# Interface substitutions in an antibody Fv directed at a MerR family regulator

The starting design is an antibody Fv modelled against a bacterial MerR HTH family regulatory protein, with loops from both of its chains resting on the target's helices and adjoining loops.

Target sequence: MQAELYELTEVAQQLGVSPEVVKRFIRMGLVFPAQKHNYKFTRYGVRRLQMILDLYEKSYPMERIEAILNH

Starting design: VH: QVKLVESGGGVVQPGRSLRLSCEASGFTFRRSKMHWVRQAPGKGLEWVAVILVFGGEKYYADSVKGRFTISRDNSKNTVFMQMDSLRAEDTAVYYCHRIKNKRDSADDYWGQGTLVTVSS VL: DIQMTQSPSTLSASVGDRVTITCRASQSINKFLAWYQQKAGKAPKLLIYKASNLYSGVPSRFSGSGSETDFTLTISSLQPDDVATYYCQQNYNKPQTFGQGTKVEIK

Residues are numbered sequentially along each chain, without an antibody numbering scheme. All structures and effects described here are computed predictions, plausible but untested by experiment.

Heavy-chain F54 lies against a hydrophobic patch formed by target V17, V21, F25, L53 and Y56, while heavy-chain K33, L52, V53 and E57 meet the target loop from G16 to S18. Heavy-chain R30, R31 and R103 form salt bridges with target E57, D54 and E10, respectively. Light-chain N30, F32, K50, N91 and Y92 cover target E7, T9, E10 and Q13. Each design is made from, and compared with, the best sequence so far, called the parent sequence.

1. For this binder, heavy-chain R30W with light-chain N30M and Y92A is predicted to hinder binding severely. In the parent, the arginine pairs with target E57, the asparagine hydrogen-bonds to target E7, and the tyrosine rests on target T9. The replacements give up a charge, an amide and a ring, but the variant cannot be placed reliably, so the cause remains uncertain.

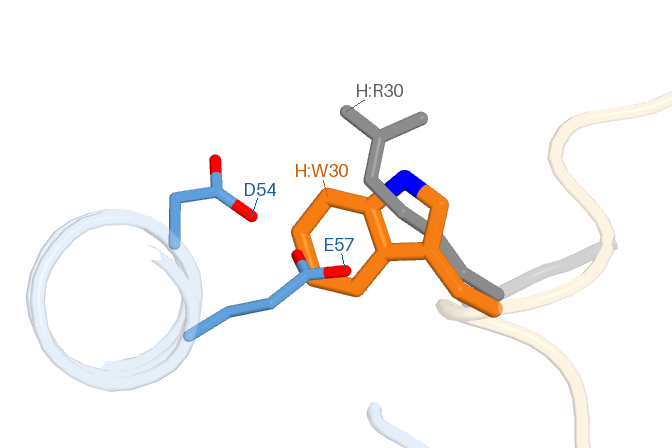
Heavy-chain R30W is overlaid on the parent pose near target D54 and E57, with the old side chain gray, the new one orange and target residues blue. Dashes in these pictures mark polar contacts in a single prediction; the discussion ignores those that don't recur across predictions.

2. With heavy-chain V53K, Y59Q and R103M, predicted binding goes down sharply. In the parent, V53 pairs backbone to backbone with target G16, Y59 grazes target S18, and R103 engages target L5, Y6 and E10. Methionine cannot reproduce the salt bridge to E10, which may contribute, although no dependable complex emerges to test the idea.

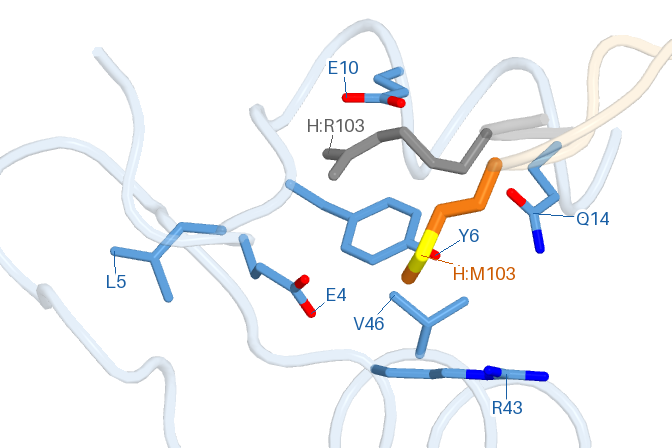
Heavy-chain R103M is overlaid on the parent pose near target E4, L5, Y6 and E10.

3. After heavy-chain R103Y and light-chain F32I, the binder is expected to show a large loss in affinity relative to the parent sequence. Both original residues meet target E10, the arginine through its charge and the phenylalanine through a ring that also covers target T9 and Q13. The new arrangement is unresolved, but disturbing two partners of one glutamate is a plausible liability.

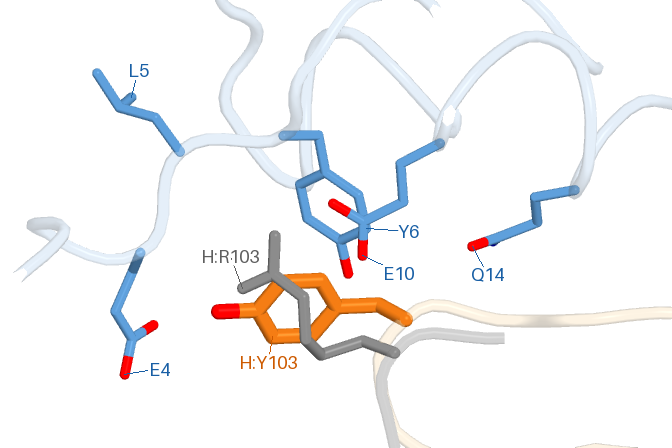
Heavy-chain R103Y is superimposed on the parent pose beside target Y6, E10 and Q14.

4. Heavy-chain R30S together with light-chain N91D is predicted to help binding. The serine stays against target E57, although the salt bridge is gone. The aspartate keeps its backbone hydrogen bond to target Q13 and adds further hydrogen bonding there, as suits a carboxylate beside an amide. These small changes do not establish which substitution matters. Both are carried forward in the new parent sequence.

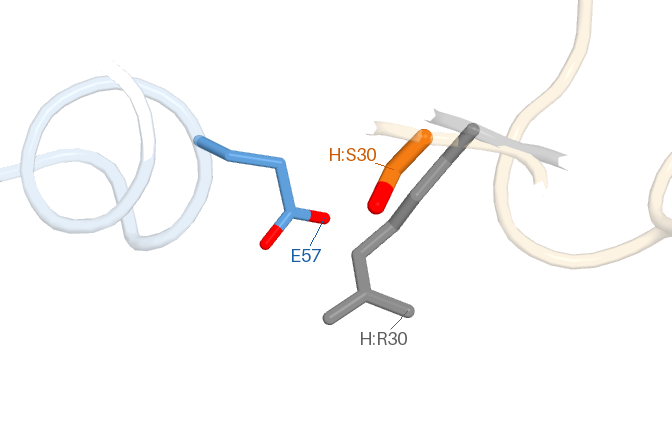
Heavy-chain R30S is shown beside target E57.

5. With heavy-chain N101I and K102L, modelled binding goes down. The isoleucine settles against target Q13, which the asparagine only brushes, and the leucine takes over the lysine's contact with target Q14. Elsewhere, heavy-chain S30 gains a hydrogen bond to target E57, while heavy-chain R31 leaves target Q50. Removing a positive charge near an acidic surface may be costly, but the contacts offer no clear explanation.

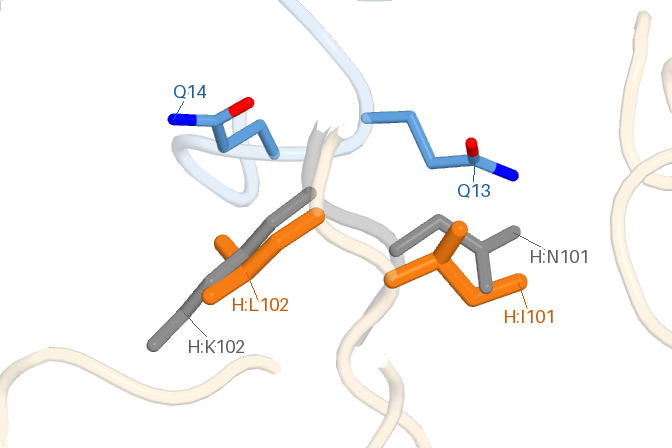
Heavy-chain N101I and K102L are shown with target Q13 and Q14.

6. After heavy-chain E57K and N101Q and light-chain Y92F, the binder shows a large predicted loss in affinity. The parent's heavy-chain E57 hydrogen-bonds to target S18, and lysine both reverses its charge and cannot accept such a bond. The other substitutions, beside target Q13, Q14 and T9, are chemically milder, but without a trustworthy structure none can be singled out.

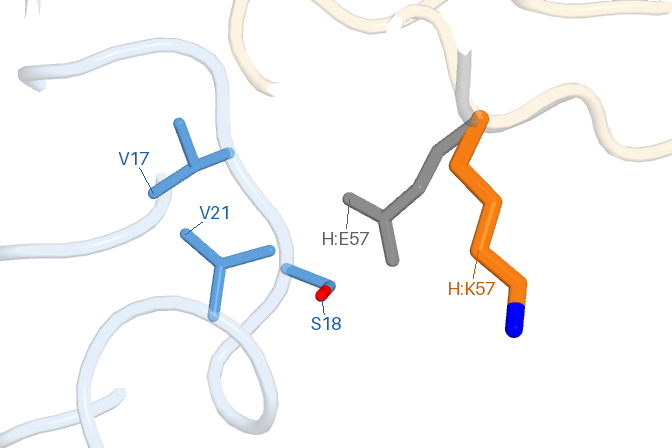
Heavy-chain E57K is overlaid on the parent pose near target V17, S18 and V21.

7. For this binder, heavy-chain K58T with light-chain K94T and P95I is predicted to help binding greatly. None of the original residues holds a steady contact with the target, and of the replacements only T94 reaches it, skimming target S18 and P19. Elsewhere, target E57 gains a hydrogen bond from heavy-chain S30 and a salt bridge from heavy-chain R31, which leaves target Q50. The benefit may be indirect, perhaps through a change in loop shape on removing the proline or in local charge on removing the lysines. All three substitutions enter the parent sequence.

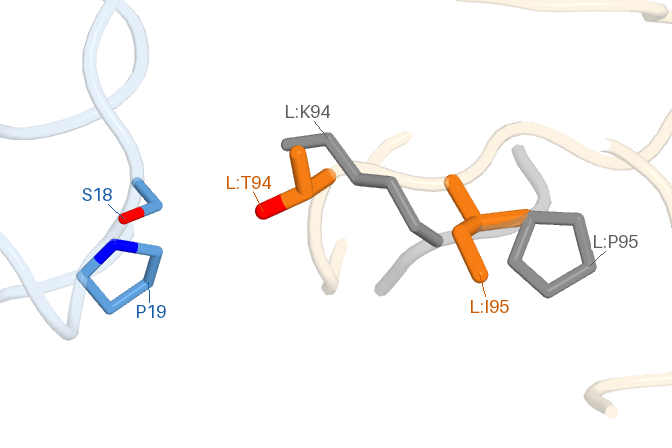
Light-chain K94T and P95I are shown near target S18 and P19, with the earlier binder overlaid on the new pose.

8. With heavy-chain T28Y and K33H and light-chain N30H, computed binding falls steeply. In the parent, T28 lies at the fringe of target E57, K33 rests on target G16, and N30 hydrogen-bonds to target E7. Rigid rings may fit poorly where small or flexible side chains sit, although the variant's placement is too uncertain to reveal any clash.

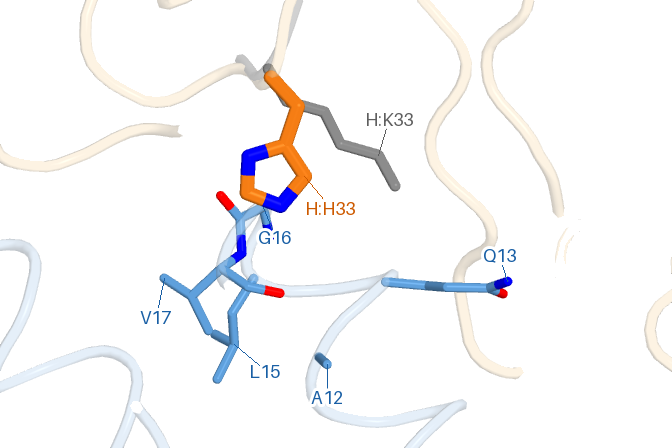
Heavy-chain K33H is superimposed on the parent pose near target L15, G16 and V17.

9. After heavy-chain R31Q and light-chain Y92D, the binder is expected to lose much affinity relative to the parent sequence. Neutral glutamine cannot maintain the arginine's salt bridges to target D54 and E57, and aspartate replaces the ring on target T9 with a negative charge. No reliable complex is obtained, but both changes plausibly worsen the match to an acidic site.

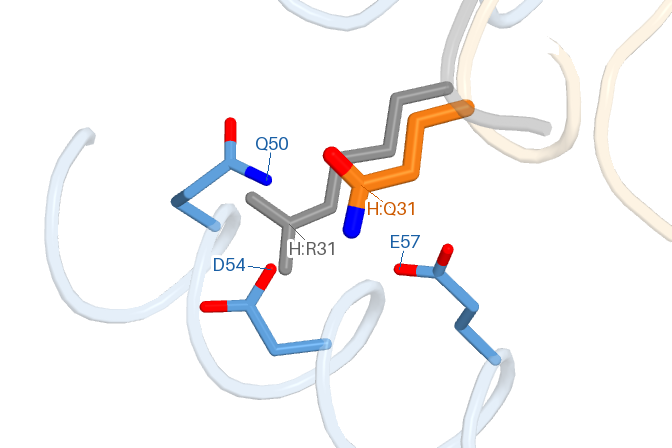
Heavy-chain R31Q is overlaid on the parent pose near target Q50, D54 and E57.

10. Heavy-chain K100S and R103F with light-chain Y92Q are predicted to hinder binding. In the current parent, R103 forms salt bridges with target E4 and E10 and hydrogen-bonds to the backbone of target L5. Phenylalanine instead lies against target Y6, E10, V11, Q14 and V46, with its backbone bonded to Q14. The serine loses a faint contact with target Q14, and the glutamine only grazes target T9 and Q13. Among other shifts, light-chain K31 pairs with target E10 and heavy-chain K33 leaves target G16. The new interactions apparently do not repay the combined losses.

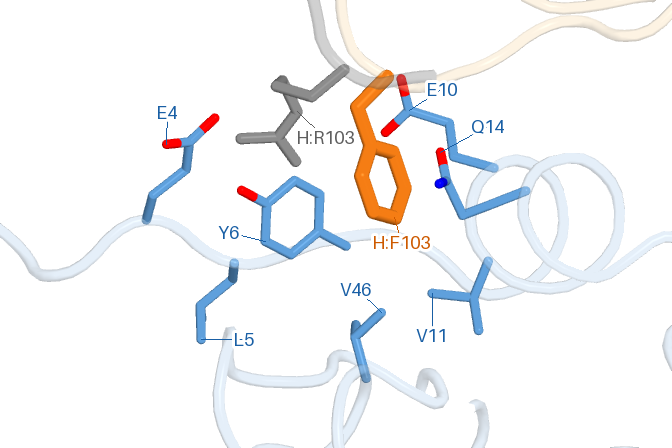
Heavy-chain R103F is shown among target E4, Y6, E10, V11, Q14 and V46.

11. With light-chain N30K and F32N, predicted binding goes down. The lysine turns a hydrogen bond with target E7 into a salt bridge, but the small asparagine abandons the ring's contacts with target T9 and E10 and scarcely reaches target Q13. Light-chain K50 also exchanges its salt bridge to E10 for a hydrogen bond to Q13. Reduced coverage of this helix probably outweighs the new charge pair.

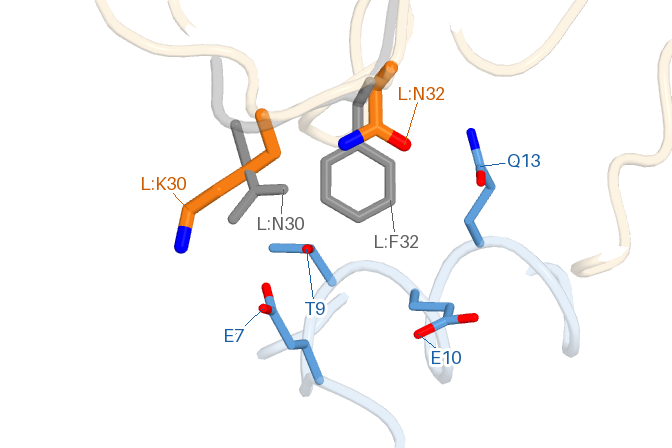
Light-chain F32N and N30K are shown with target E7, T9, E10 and Q13.

12. After heavy-chain R31G and F54L and light-chain N30L, the binder shows a large loss in modelled affinity. Glycine forfeits the salt bridges to target D54 and E57. L54 remains on the hydrophobic patch but no longer reaches target F25 or M62, and L30 loses the bond to target E7. Heavy-chain S30 also releases target E57, and heavy-chain G55 loses its backbone hydrogen bond to target Y56, suggesting a general loosening along that helix.

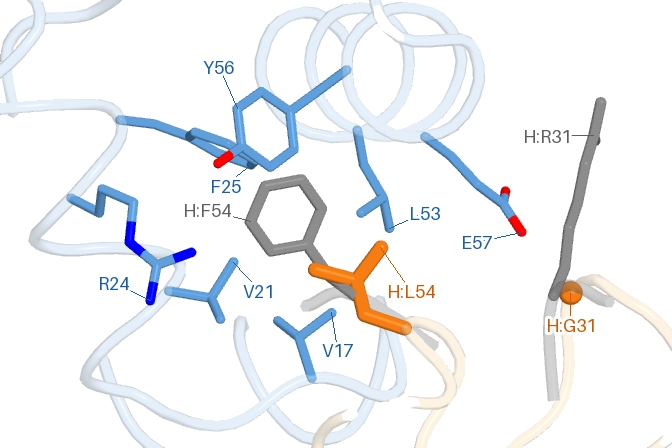
Heavy-chain F54L and R31G are shown with target V21, F25, L53, Y56 and E57.

13. For this binder, heavy-chain S30R and R103T with light-chain D91E are predicted to hinder binding severely. The restored R30 recovers its salt bridge to target E57, and E91 keeps the backbone bond to target Q13. Threonine, short and uncharged, loses all of the arginine's contacts with target E4, L5, Y6 and E10 and merely brushes target Q14. That loss is the likeliest cause, although it is not isolated here.

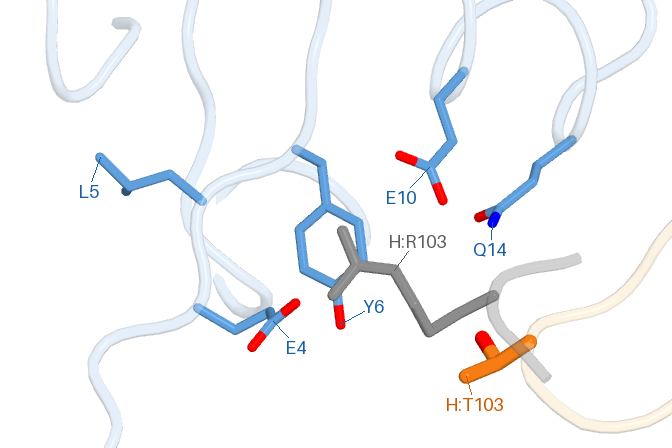
Heavy-chain R103T is shown with target E4, L5, Y6, E10 and Q14.

14. With heavy-chain F54M and K100A and light-chain D91Y, expected binding drops sharply. Methionine retains most of the hydrophobic patch but misses target M62, alanine gives up a marginal contact with target Q14, and tyrosine preserves the backbone bond to target Q13. Heavy-chain G55 again loses its bond to target Y56, and light-chain F32 leaves Q13. Since both replacements of F54 coincide with the same losses at M62 and Y56, its ring may help to position the loop.

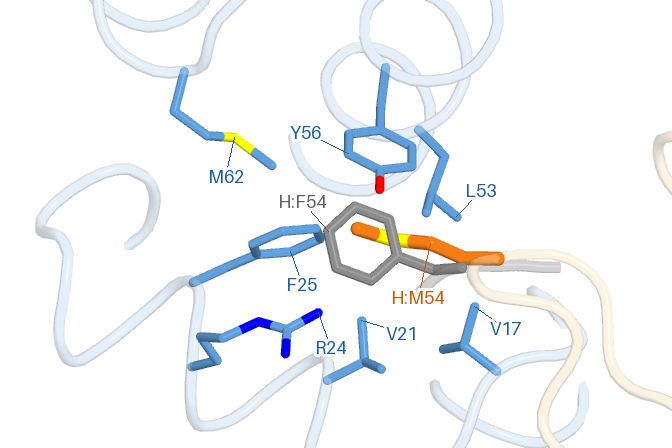
Heavy-chain F54M is shown among target V21, F25, L53, Y56 and M62.

15. After heavy-chain K33S and K102Y and light-chain T94A, the binder is predicted to have far lower affinity than the parent sequence. Whereas K102 only skims target Q14, the tyrosine lies against target L15 and L53 and bonds through its backbone to target Q50. However, the serine nearly loses target G16, and the alanine no longer reaches target S18 or P19. Heavy-chain S30 stops resting on target E57, and light-chain N30 releases target E7, so the new contacts may come at the expense of the wider fit.

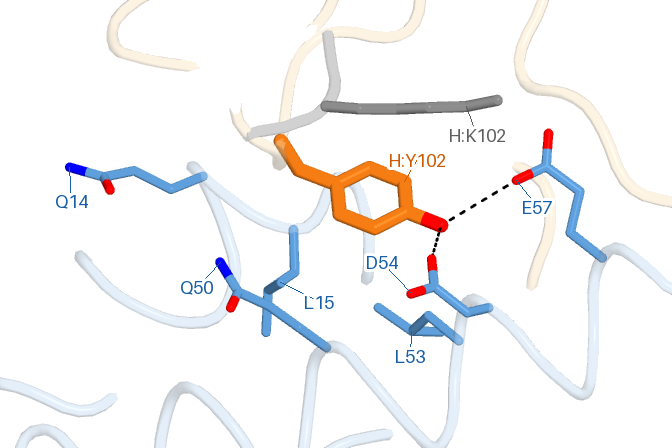
Heavy-chain K102Y is shown near target Q14, L15, Q50 and L53, with the earlier binder overlaid on the new pose.

16. Heavy-chain S30R with light-chain D91N and Y92R is predicted to hinder binding. The first two substitutions reverse design 4, restoring the salt bridge to target E57 and, in this setting, adding a hydrogen bond to target Q13. R92 keeps only a trace of the tyrosine's contact with target T9. Extra polar bonds evidently do not ensure a gain, and the cost may lie in the missing ring, the reversions or both.

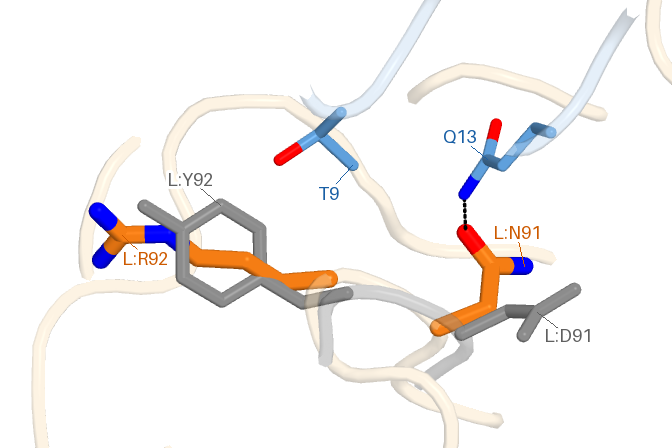
Light-chain D91N and Y92R are shown with target T9 and Q13.

17. With heavy-chain N101L and light-chain N30S, predicted binding stays about the same. Leucine makes firmer contact with target Q13 than the asparagine does, while the shorter serine loses the hydrogen bond to target E7. The effects may cancel, or both may be small. The parent sequence is retained.

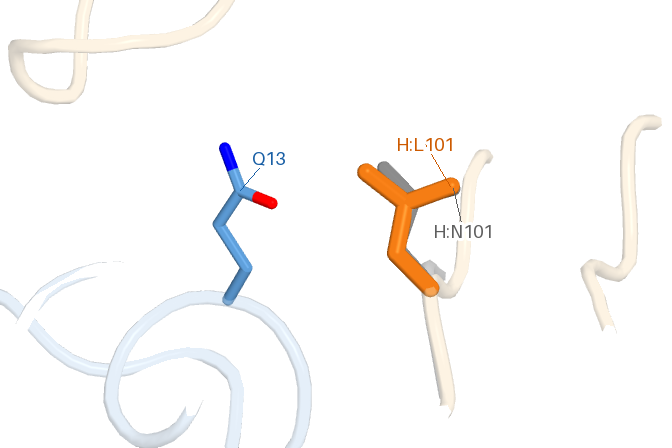
Heavy-chain N101L is shown beside target Q13.

The best sequence overall is design 7, which carries heavy-chain R30S and K58T and light-chain N91D, K94T and P95I. It is predicted to bind far better than the starting design, with moderate confidence in the modelled interface.

Final design: VH: QVKLVESGGGVVQPGRSLRLSCEASGFTFSRSKMHWVRQAPGKGLEWVAVILVFGGETYYADSVKGRFTISRDNSKNTVFMQMDSLRAEDTAVYYCHRIKNKRDSADDYWGQGTLVTVSS VL: DIQMTQSPSTLSASVGDRVTITCRASQSINKFLAWYQQKAGKAPKLLIYKASNLYSGVPSRFSGSGSETDFTLTISSLQPDDVATYYCQQDYNTIQTFGQGTKVEIK

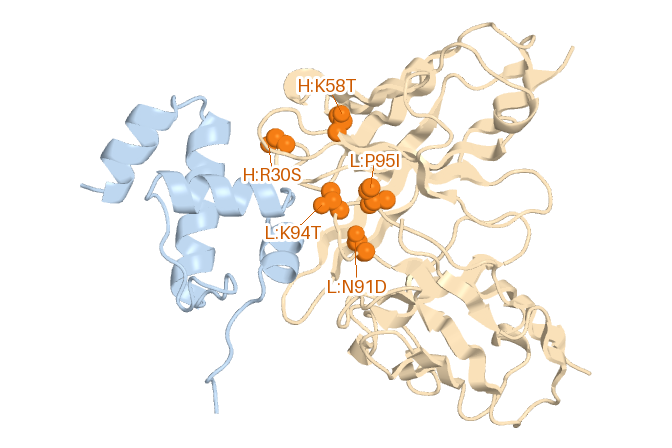
The final complex is shown with the target pale blue, the binder pale orange and the side chains that differ from the start as orange spheres.

The predictions favor a binder that meets this target's acidic residues with positive charge: heavy-chain R31 at target D54 and E57, heavy-chain R103 at target E4 and E10, and light-chain K50 at E10. They also favor aromatic rings, with heavy-chain F54 on the hydrophobic patch and light-chain F32 and Y92 along the target helix from T9 to Q13. Between these regions, heavy-chain K33, L52, V53 and E57 hold the target loop from G16 to S18 through close packing and hydrogen bonds.

The favored substitutions come in groups: a small serine at heavy-chain 30 with aspartate at light-chain 91, and threonines at heavy-chain 58 and light-chain 94 with isoleucine at light-chain 95. The latter group suggests that positions with little direct contact can matter greatly, while heavy-chain 101 and light-chain 30 appear to allow some variation. The predictions argue against neutralizing heavy-chain R31 or R103, replacing the three aromatic residues, or trading established contacts for bulky new ones in the third heavy-chain loop. Because every design combines substitutions, these preferences for individual positions remain inferences.